Designing a minibinder for a PIN family toxin

This site poses a chemical problem: greasy side chains lie among charged and polar ones on a largely helical surface, and a partner must cover the first kind while accommodating the second. The target is a putative PIN family toxin from a Bacteroidota toxin-antitoxin system, and the binder is a 91-residue miniprotein. Every structure and binding outcome here is computed rather than measured.

Target sequence: MKKSKCFVLDTNVIVSGILFPNSVPALAIKKAFNTGKVIVSEETMKELTRILSDNRFDKYVSFAKRQVFLLNFENVSEIVEHIDNVKLSRDPNDDKFLSLANSGKASAIITGDSDLLTLHPFGKIQIITPVEFLEKF

Starting binder: MVRYKLKGLIIEREERGDVVVETLEAEKGIYKLRVVLVFKKNKPEPEVHILARKFKPSDKKEFFKIAKKASLKNIEETVDKLADLFEKKIK

Predicted structure:
């Protein structure tokens, strides 16, 4: 399959995938990288870094493994440097995923967040769960 | 966690039992360097992981050679060398 599609993963999907490597979120992350490009922005990477640096996750995945994951995740992802901000969700913190997906012309945002999911369809961009992503792609 | 700046780099050190993680980060314009060094008890050399956004592969190899020689005793010297190389390569 050609890698022509772009995907946005929300932060909770990424965190869940790291914490539970055989989970549906983990499978969705793997499929996203195998079937297309994962895109990120400075703002989404900053949030992910902050969350994964928190010591509350020490009992699930070591700090070292989380830091190595962050570095590798950013390294294999494609950064979208020019972001046209949107303000569409009930939670302003979720607008960064919409802005990223719109600016990067993503095929899908993969999320479990009901505030984002209720915005589906977002133009040509699908907003779907990890389960739906695994089924559809 | 200990976080500080040295020669424009942000350095974070975190200790967890017999593992020490040093994260070094520099960012200027479109360039980003991030080095994660994992020091384990009874291992003289660290695990080295490098992100070198917008740098040539040869530049990344130079960063790696410096980082691989890091030790907990010489970490400030390693940071100095990485900072100097970063500034040299972005000019």
């Amino acid at each position: 399959m050609k890698k022509s599609k772009c995907f946005v993963l929300d932060t909770n999907v990424i965190v869940s995938g790291i914490l539970f490597p055989n989970s549906v979120p983990a499978l969705a992350i793997k499929k996203a990288f195998n079937t297309g490009k994962v895109i990120v922005s400075e703002e989404t990477m900053k949030e992910l870094t902050r969350i994964l640096s928190d010591n509350r996750f020490d009992k699930y995945v070591s700090f070292a493994k989380r830091q190595v994951f962050l570095l590798n995740f950013e390294n294999v992802s494609e950064i979208v440097e020019h972001i046209d901000n949107v303000k569409l969700s009930r939670d302003p913190n979720d607008d960064k995923f919409l802005s990223l997906a719109n600016s990067g012309k993503a095929s899908a945002i993969i999320t479990g967040d009901s505030d984002l999911l209720t915005l589906h369809p977002f133009g040509k961009i699908q907003i779907i769960t990890p389960v739906e992503f695994l089924e559809k792609f | 966690m200990v976080r500080y700046k040295l020669k424009g780099l942000i350095i974070e050190r975190e200790e967890r039992g017999d593992v020490v993680v040093e994260t070094l980060e520099a960012e200027k314009g479109i360039y980003k360097l991030r080095v994660v060094l994992v020091f384990k008890k009874n291992k003289p050399e660290p695990e080295v992981h490098i992100l070198a956004r917008k740098f040539k592969p040869s530049d990344k190899k130079e960063f790696f050679k410096i980082a691989k020689k890091a030790s907990l005793k010489n970490i400030e010297e390693t940071v100095d060398k990485l900072a100097d190389l970063f500034e040299k390569k972005i000019k």

In the starting model, the binder's strands lie across target F63, A64, V68 and L71, with salt bridges to target D58, E74 and E81. Each trial mutates the parent sequence, meaning the best binder so far.

Q: Are R16→H, V19→K and K32→S together bad news for binding?

A: Yes, predicted binding is far worse. In the parent sequence, R16 on strand 2 forms a salt bridge with target D58, V19 on strand 3 grazes target A64, and loop residue K32 pairs with target E74. Removing two salt-bridging residues may be costly, but the variant cannot be placed reliably, and no single mutation can be blamed.

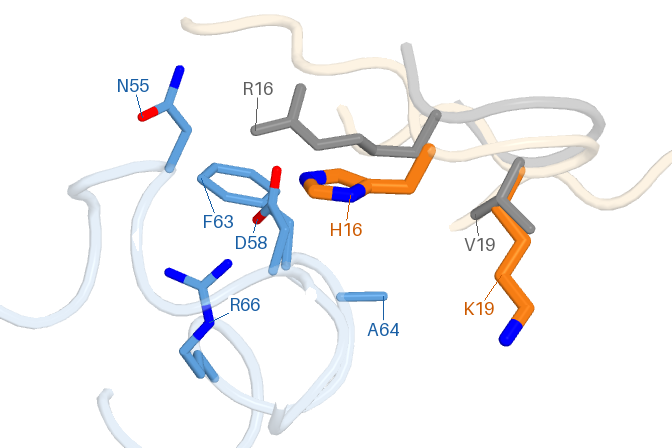
R16→H and V19→K on the earlier pose near target D58, F63 and A64, with old side chains gray, new ones orange and target residues blue. Throughout, dashed lines are the polar contacts of just the one model drawn; only those that persist from model to model count as bonds in the text.

Q: How would a binder carrying E14→M, V36→L and K54→H fare?

A: It is expected to fare far worse. E14 on strand 2 rests against target F63, V36 on strand 4 meets target L71, and loop residue K54 pairs with target E81. Leucine adds bulk and histidine is mostly uncharged, but without a trustworthy model of the complex these are only suspects.

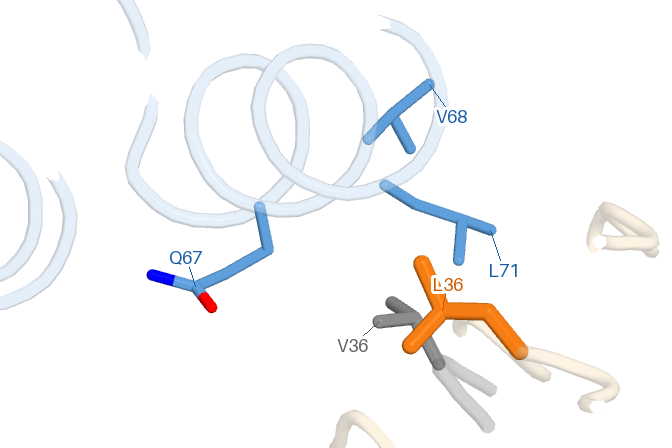
V36→L beside target Q67, V68 and L71.

Q: Does R53→S improve binding?

A: No, it makes predicted binding far worse and leaves the binder's placement uncertain. From its loop, R53 forms a salt bridge with target E74 and leans on target I79. Serine has neither the charge nor the reach, which plausibly explains the loss.

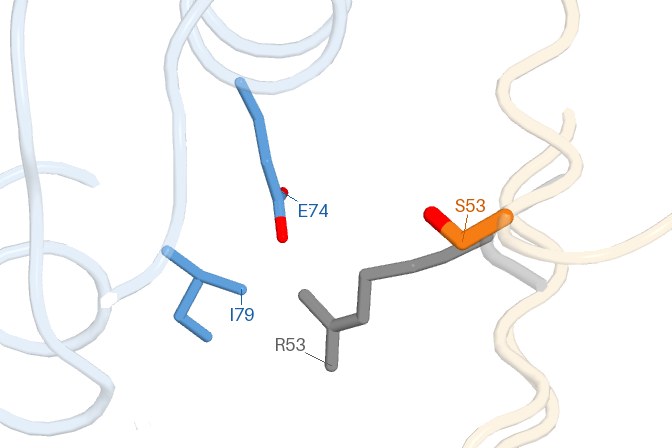
R53→S beside target E74 and I79.

Q: True or false: V21→W, L51→Y and K54→Y strengthen binding.

A: False; modelled binding gets far weaker. V21 on strand 3 touches target F63 and A64, while L51 on strand 5 sits against target L71, E74 and N75. Large rings might crowd these spots, and K54's charge is gone too, though no dependable pose shows which matters.

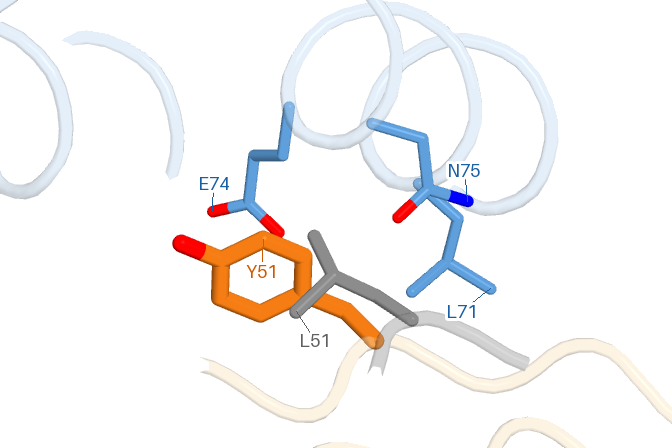
L51→Y beside target L71, E74 and N75.

Q: Is the version with V21→Y, L51→M and K54→V a better binder than the parent sequence?

A: No, it is predicted to be far poorer, again with no clear docking arrangement. Flexible methionine is a gentler replacement for L51, but this variant still puts a ring at binder position 21 and removes the lysine that pairs with target E81.

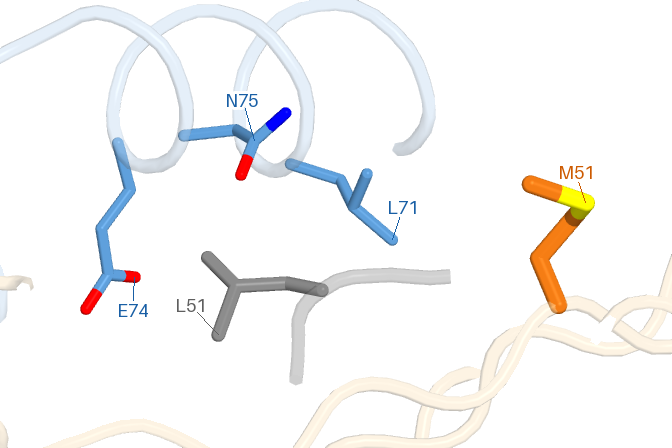
L51→M on the earlier pose, beside target L71, E74 and N75.

Q: Are R16→K and V38→I bad news for binding?

A: No, they are good news in the prediction, and both enter the parent sequence. K16 keeps the salt bridge to target D58, while arginine's snug packing there and its closeness to the positive target R66 both disappear. On strand 4, I38 still meets target A64, with one more carbon to offer. Either mutation could be responsible.

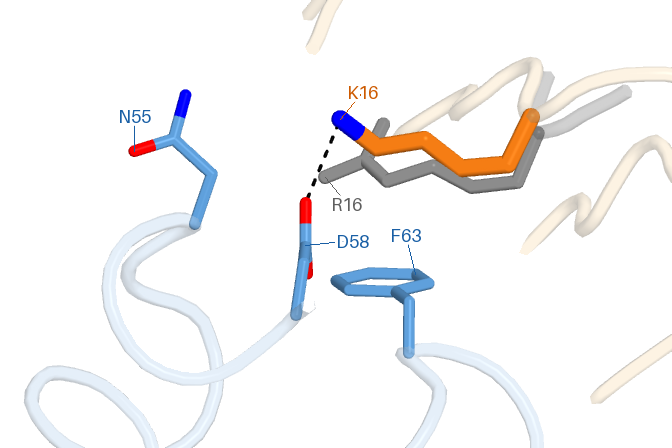
R16→K beside target N55, D58 and F63.

Q: With A26→P, E45→S and V79→L, how would the binder compare with the parent sequence?

A: It is predicted to bind far better, and all three are carried forward. These positions, in strand 3, a loop and helix 2 respectively, make no lasting contact with the target before or after, so the effect is presumably indirect. Binder K16 gains a hydrogen bond to target N55 and contact with F63, although it now approaches R66. Binder E27 leaves the like-charged target E42, while M1 loses target F63 and V21 loses target A64.

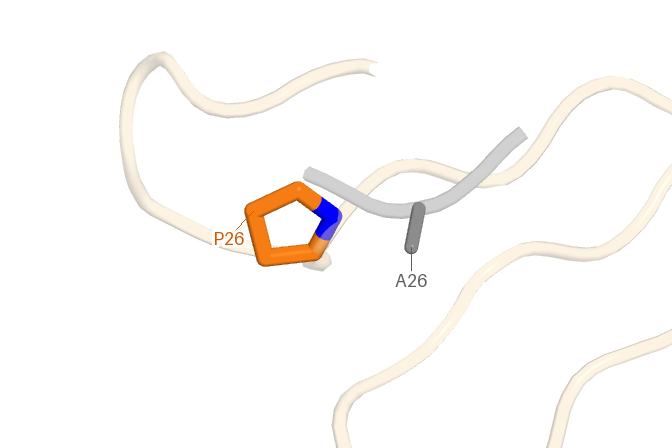
A26→P, with the old binder laid onto the new pose and no target residue near enough to draw.

Q: Does I30→M improve binding?

A: No, the computed effect is roughly neutral, so I30 stays. This loop isoleucine touches target E81, and the longer methionine also reaches target E42 and I79. More contact brings no evident benefit here.

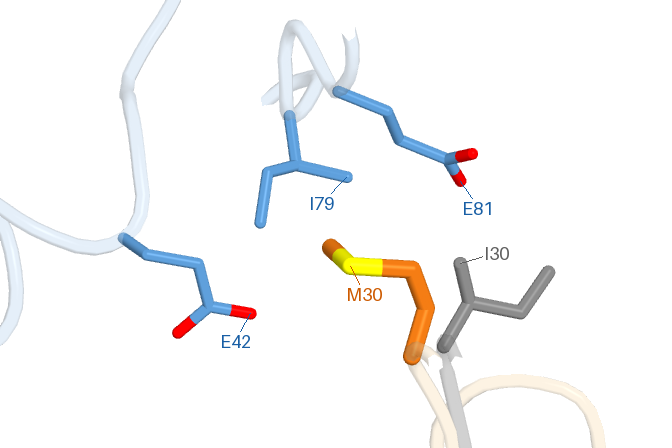
I30→M beside target E42, I79 and E81.

Q: True or false: E14→D and L51→Y strengthen binding.

A: False; predicted binding is far weaker, and no convincing complex emerges. Aspartate keeps the charge but shortens the chain that lies against target F63. Tyrosine, facing target L71, has now appeared in two losing variants, though never alone.

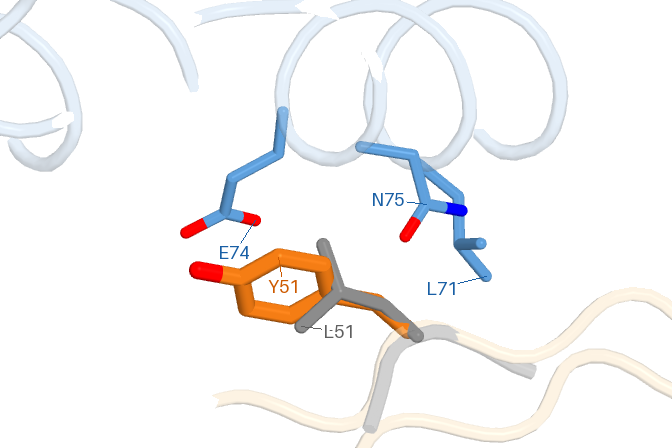
L51→Y beside target L71, E74 and N75.

Q: Is the version with K16→H and I50→N the better binder?

A: No, it is expected to be far poorer, and its position on the target is unresolved. Histidine is unlikely to reproduce lysine's bonds to target N55 and D58. I50 on strand 5 only brushes target L71, so asparagine might instead unsettle the binder's own fold.

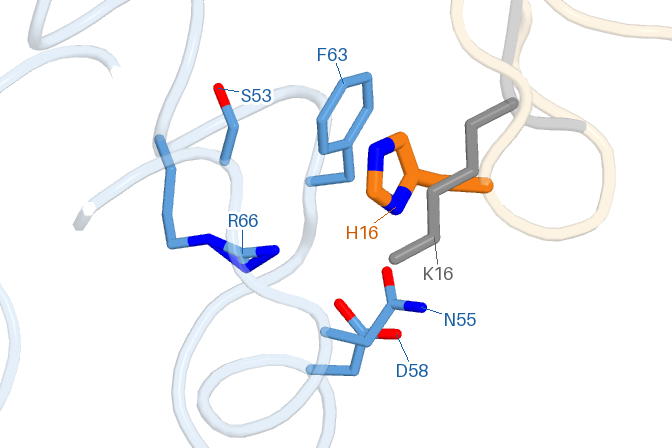
K16→H on the earlier pose, near target N55, D58 and F63.

Q: Are K16→F and L51→N bad news for binding?

A: No, they are neither good nor bad in the prediction, and neither is kept. F16 holds no regular contact with the target, while N51 stays against target L71 and N75 and hydrogen-bonds to E74. The binder shifts, and its E12 gains a hydrogen bond to target S53. The salt bridge to target D58 thus seems dispensable when other contacts can compensate.

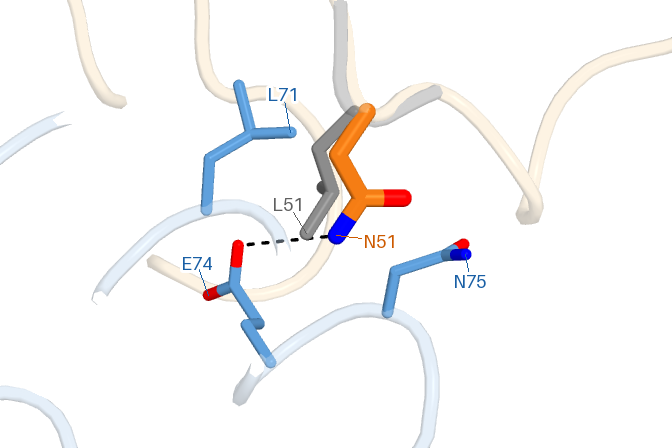
L51→N beside target L71, E74 and N75.

Q: How would a binder carrying V19→E and L51→I fare?

A: Far worse, by prediction. V19 now lies against target F63 and A64, whereas glutamate only skims target S62 and A64. I51 keeps target L71 and N75 but trades E74 for N72 as the binder moves. A charge may suit the greasy patch poorly, or isoleucine's early branch may fit less well than leucine.

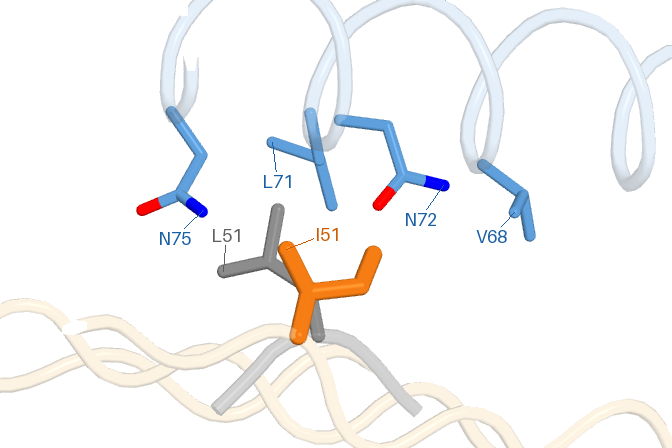
L51→I beside target V68, L71, N72 and N75, with the old binder laid onto the new pose.

Q: Does E14→G improve binding?

A: No, it makes modelled binding far worse. Glycine has no side chain to lay against target F63, and nearby binder K16 loses target N55, D58 and F63. Since losing K16's contacts was tolerated earlier, the likelier causes are the uncovered ring or a looser strand, as glycine favors sheets poorly.

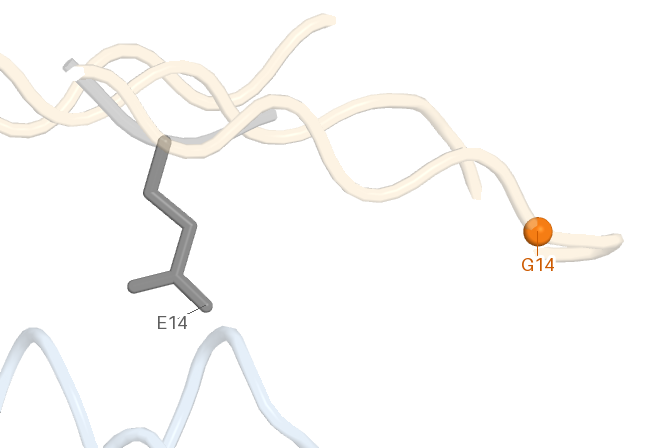
E14→G, with the old binder laid onto the new pose and no target residue near enough to draw.

Q: True or false: R34→K and R53→K strengthen binding.

A: False; predicted binding is essentially unchanged, and the arginines stay. On strand 4, R34's hydrogen bond to target Q67 gives way to glancing contacts with Q67, L70 and L71. K53 gives up arginine's salt bridges to target E42 and E74 and its contact with I79. Those contacts therefore cannot fully explain the serine result; perhaps a positive charge near this acidic patch is enough.

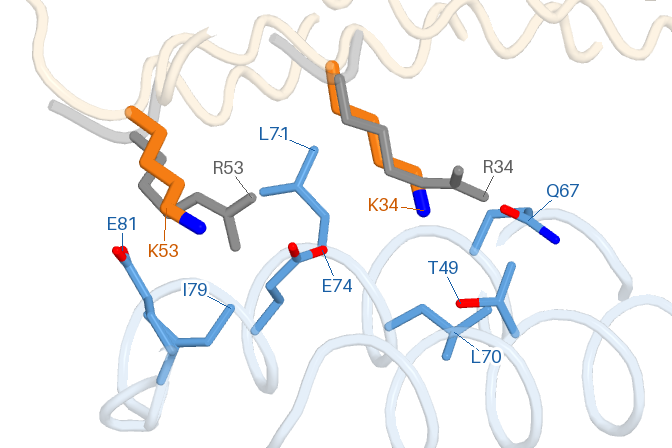
R34→K and R53→K near target Q67, L71, E74 and I79.

Q: Is the L24→I version a better binder than the parent sequence?

A: Yes, it is predicted to be better, and it becomes the parent sequence. Neither side chain at this strand 3 position keeps contact with the target, but isoleucine favors strands and may adjust the sheet. The binder resettles: M1 regains target F63, E12 hydrogen-bonds to target S53, and E14 nears the like-charged target D58. K16 draws away from target N55, F63 and R66.

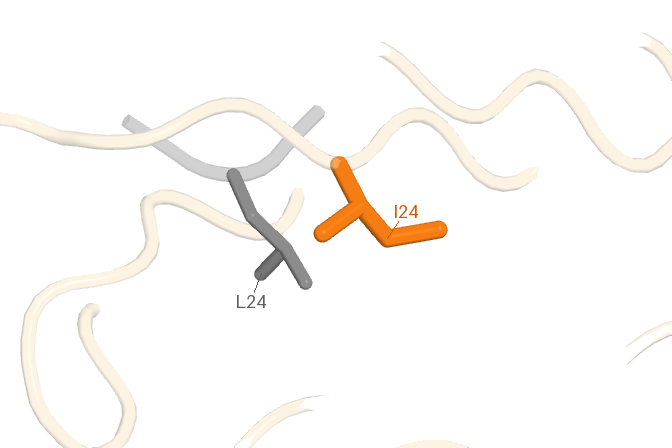
L24→I, with the old binder laid onto the new pose and no target residue near enough to draw.

Q: Are K16→E and I30→V bad news for binding?

A: Yes, computed binding is worse. E16 touches target F63 but replaces the salt bridge to target D58 with like charges side by side. The smaller V30 touches target E81 instead of E42, K46 and T49, and the binder slides, losing E12's bond to target S53. Repulsion is a plausible cause, but it is not tested alone.

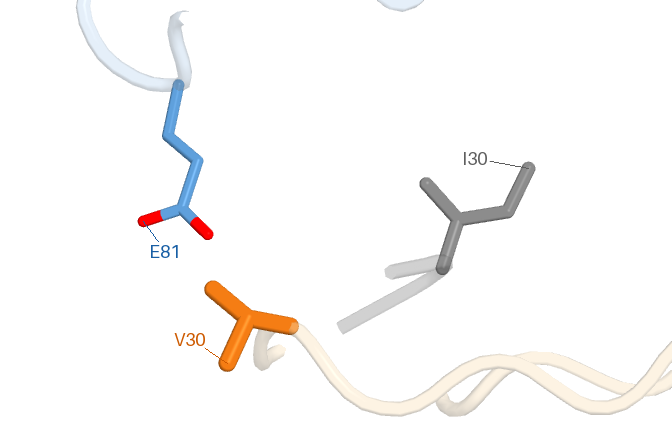
I30→V beside target E81, with the old binder laid onto the new pose.

The best design overall carries R16→K, L24→I, A26→P, V38→I, E45→S and V79→L. It is predicted to bind far better than the starting binder, with a confidently modelled interface.

Final binder: MVRYKLKGLIIEREEKGDVVVETIEPEKGIYKLRVVLIFKKNKPSPEVHILARKFKPSDKKEFFKIAKKASLKNIEETLDKLADLFEKKIK

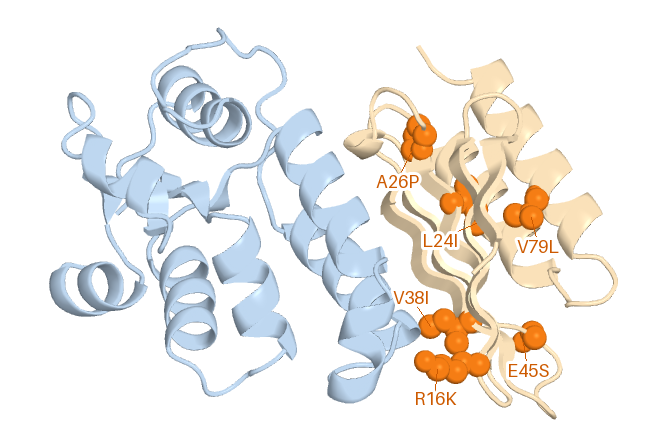
The final complex, with the target pale blue, the binder pale orange and side chains that differ from the start as orange spheres.

What does this target want? The predictions favor modest nonpolar side chains over its greasy stretch: binder V21 and I38 at target F63 and A64, and L51, alongside H49, at target L71. Binder position 14 appears to need a side chain long enough to reach target F63, as glutamate does. Around the edges, the models favor positive binder residues facing acids: K16 at target D58, R34 and R53 near target E74, and K54 at target E81. Binder I30 and Y31 cover the region around target E42.

The predictions argue against glycine at binder position 14 and serine at 53. Less certainly, because they came with other mutations, they disfavor rings at 21 and 51, charges at 19, histidine or glutamate at 16, and loss of K54. They also reward attention to the binder's own framework, since four of the six retained mutations lie outside the interface.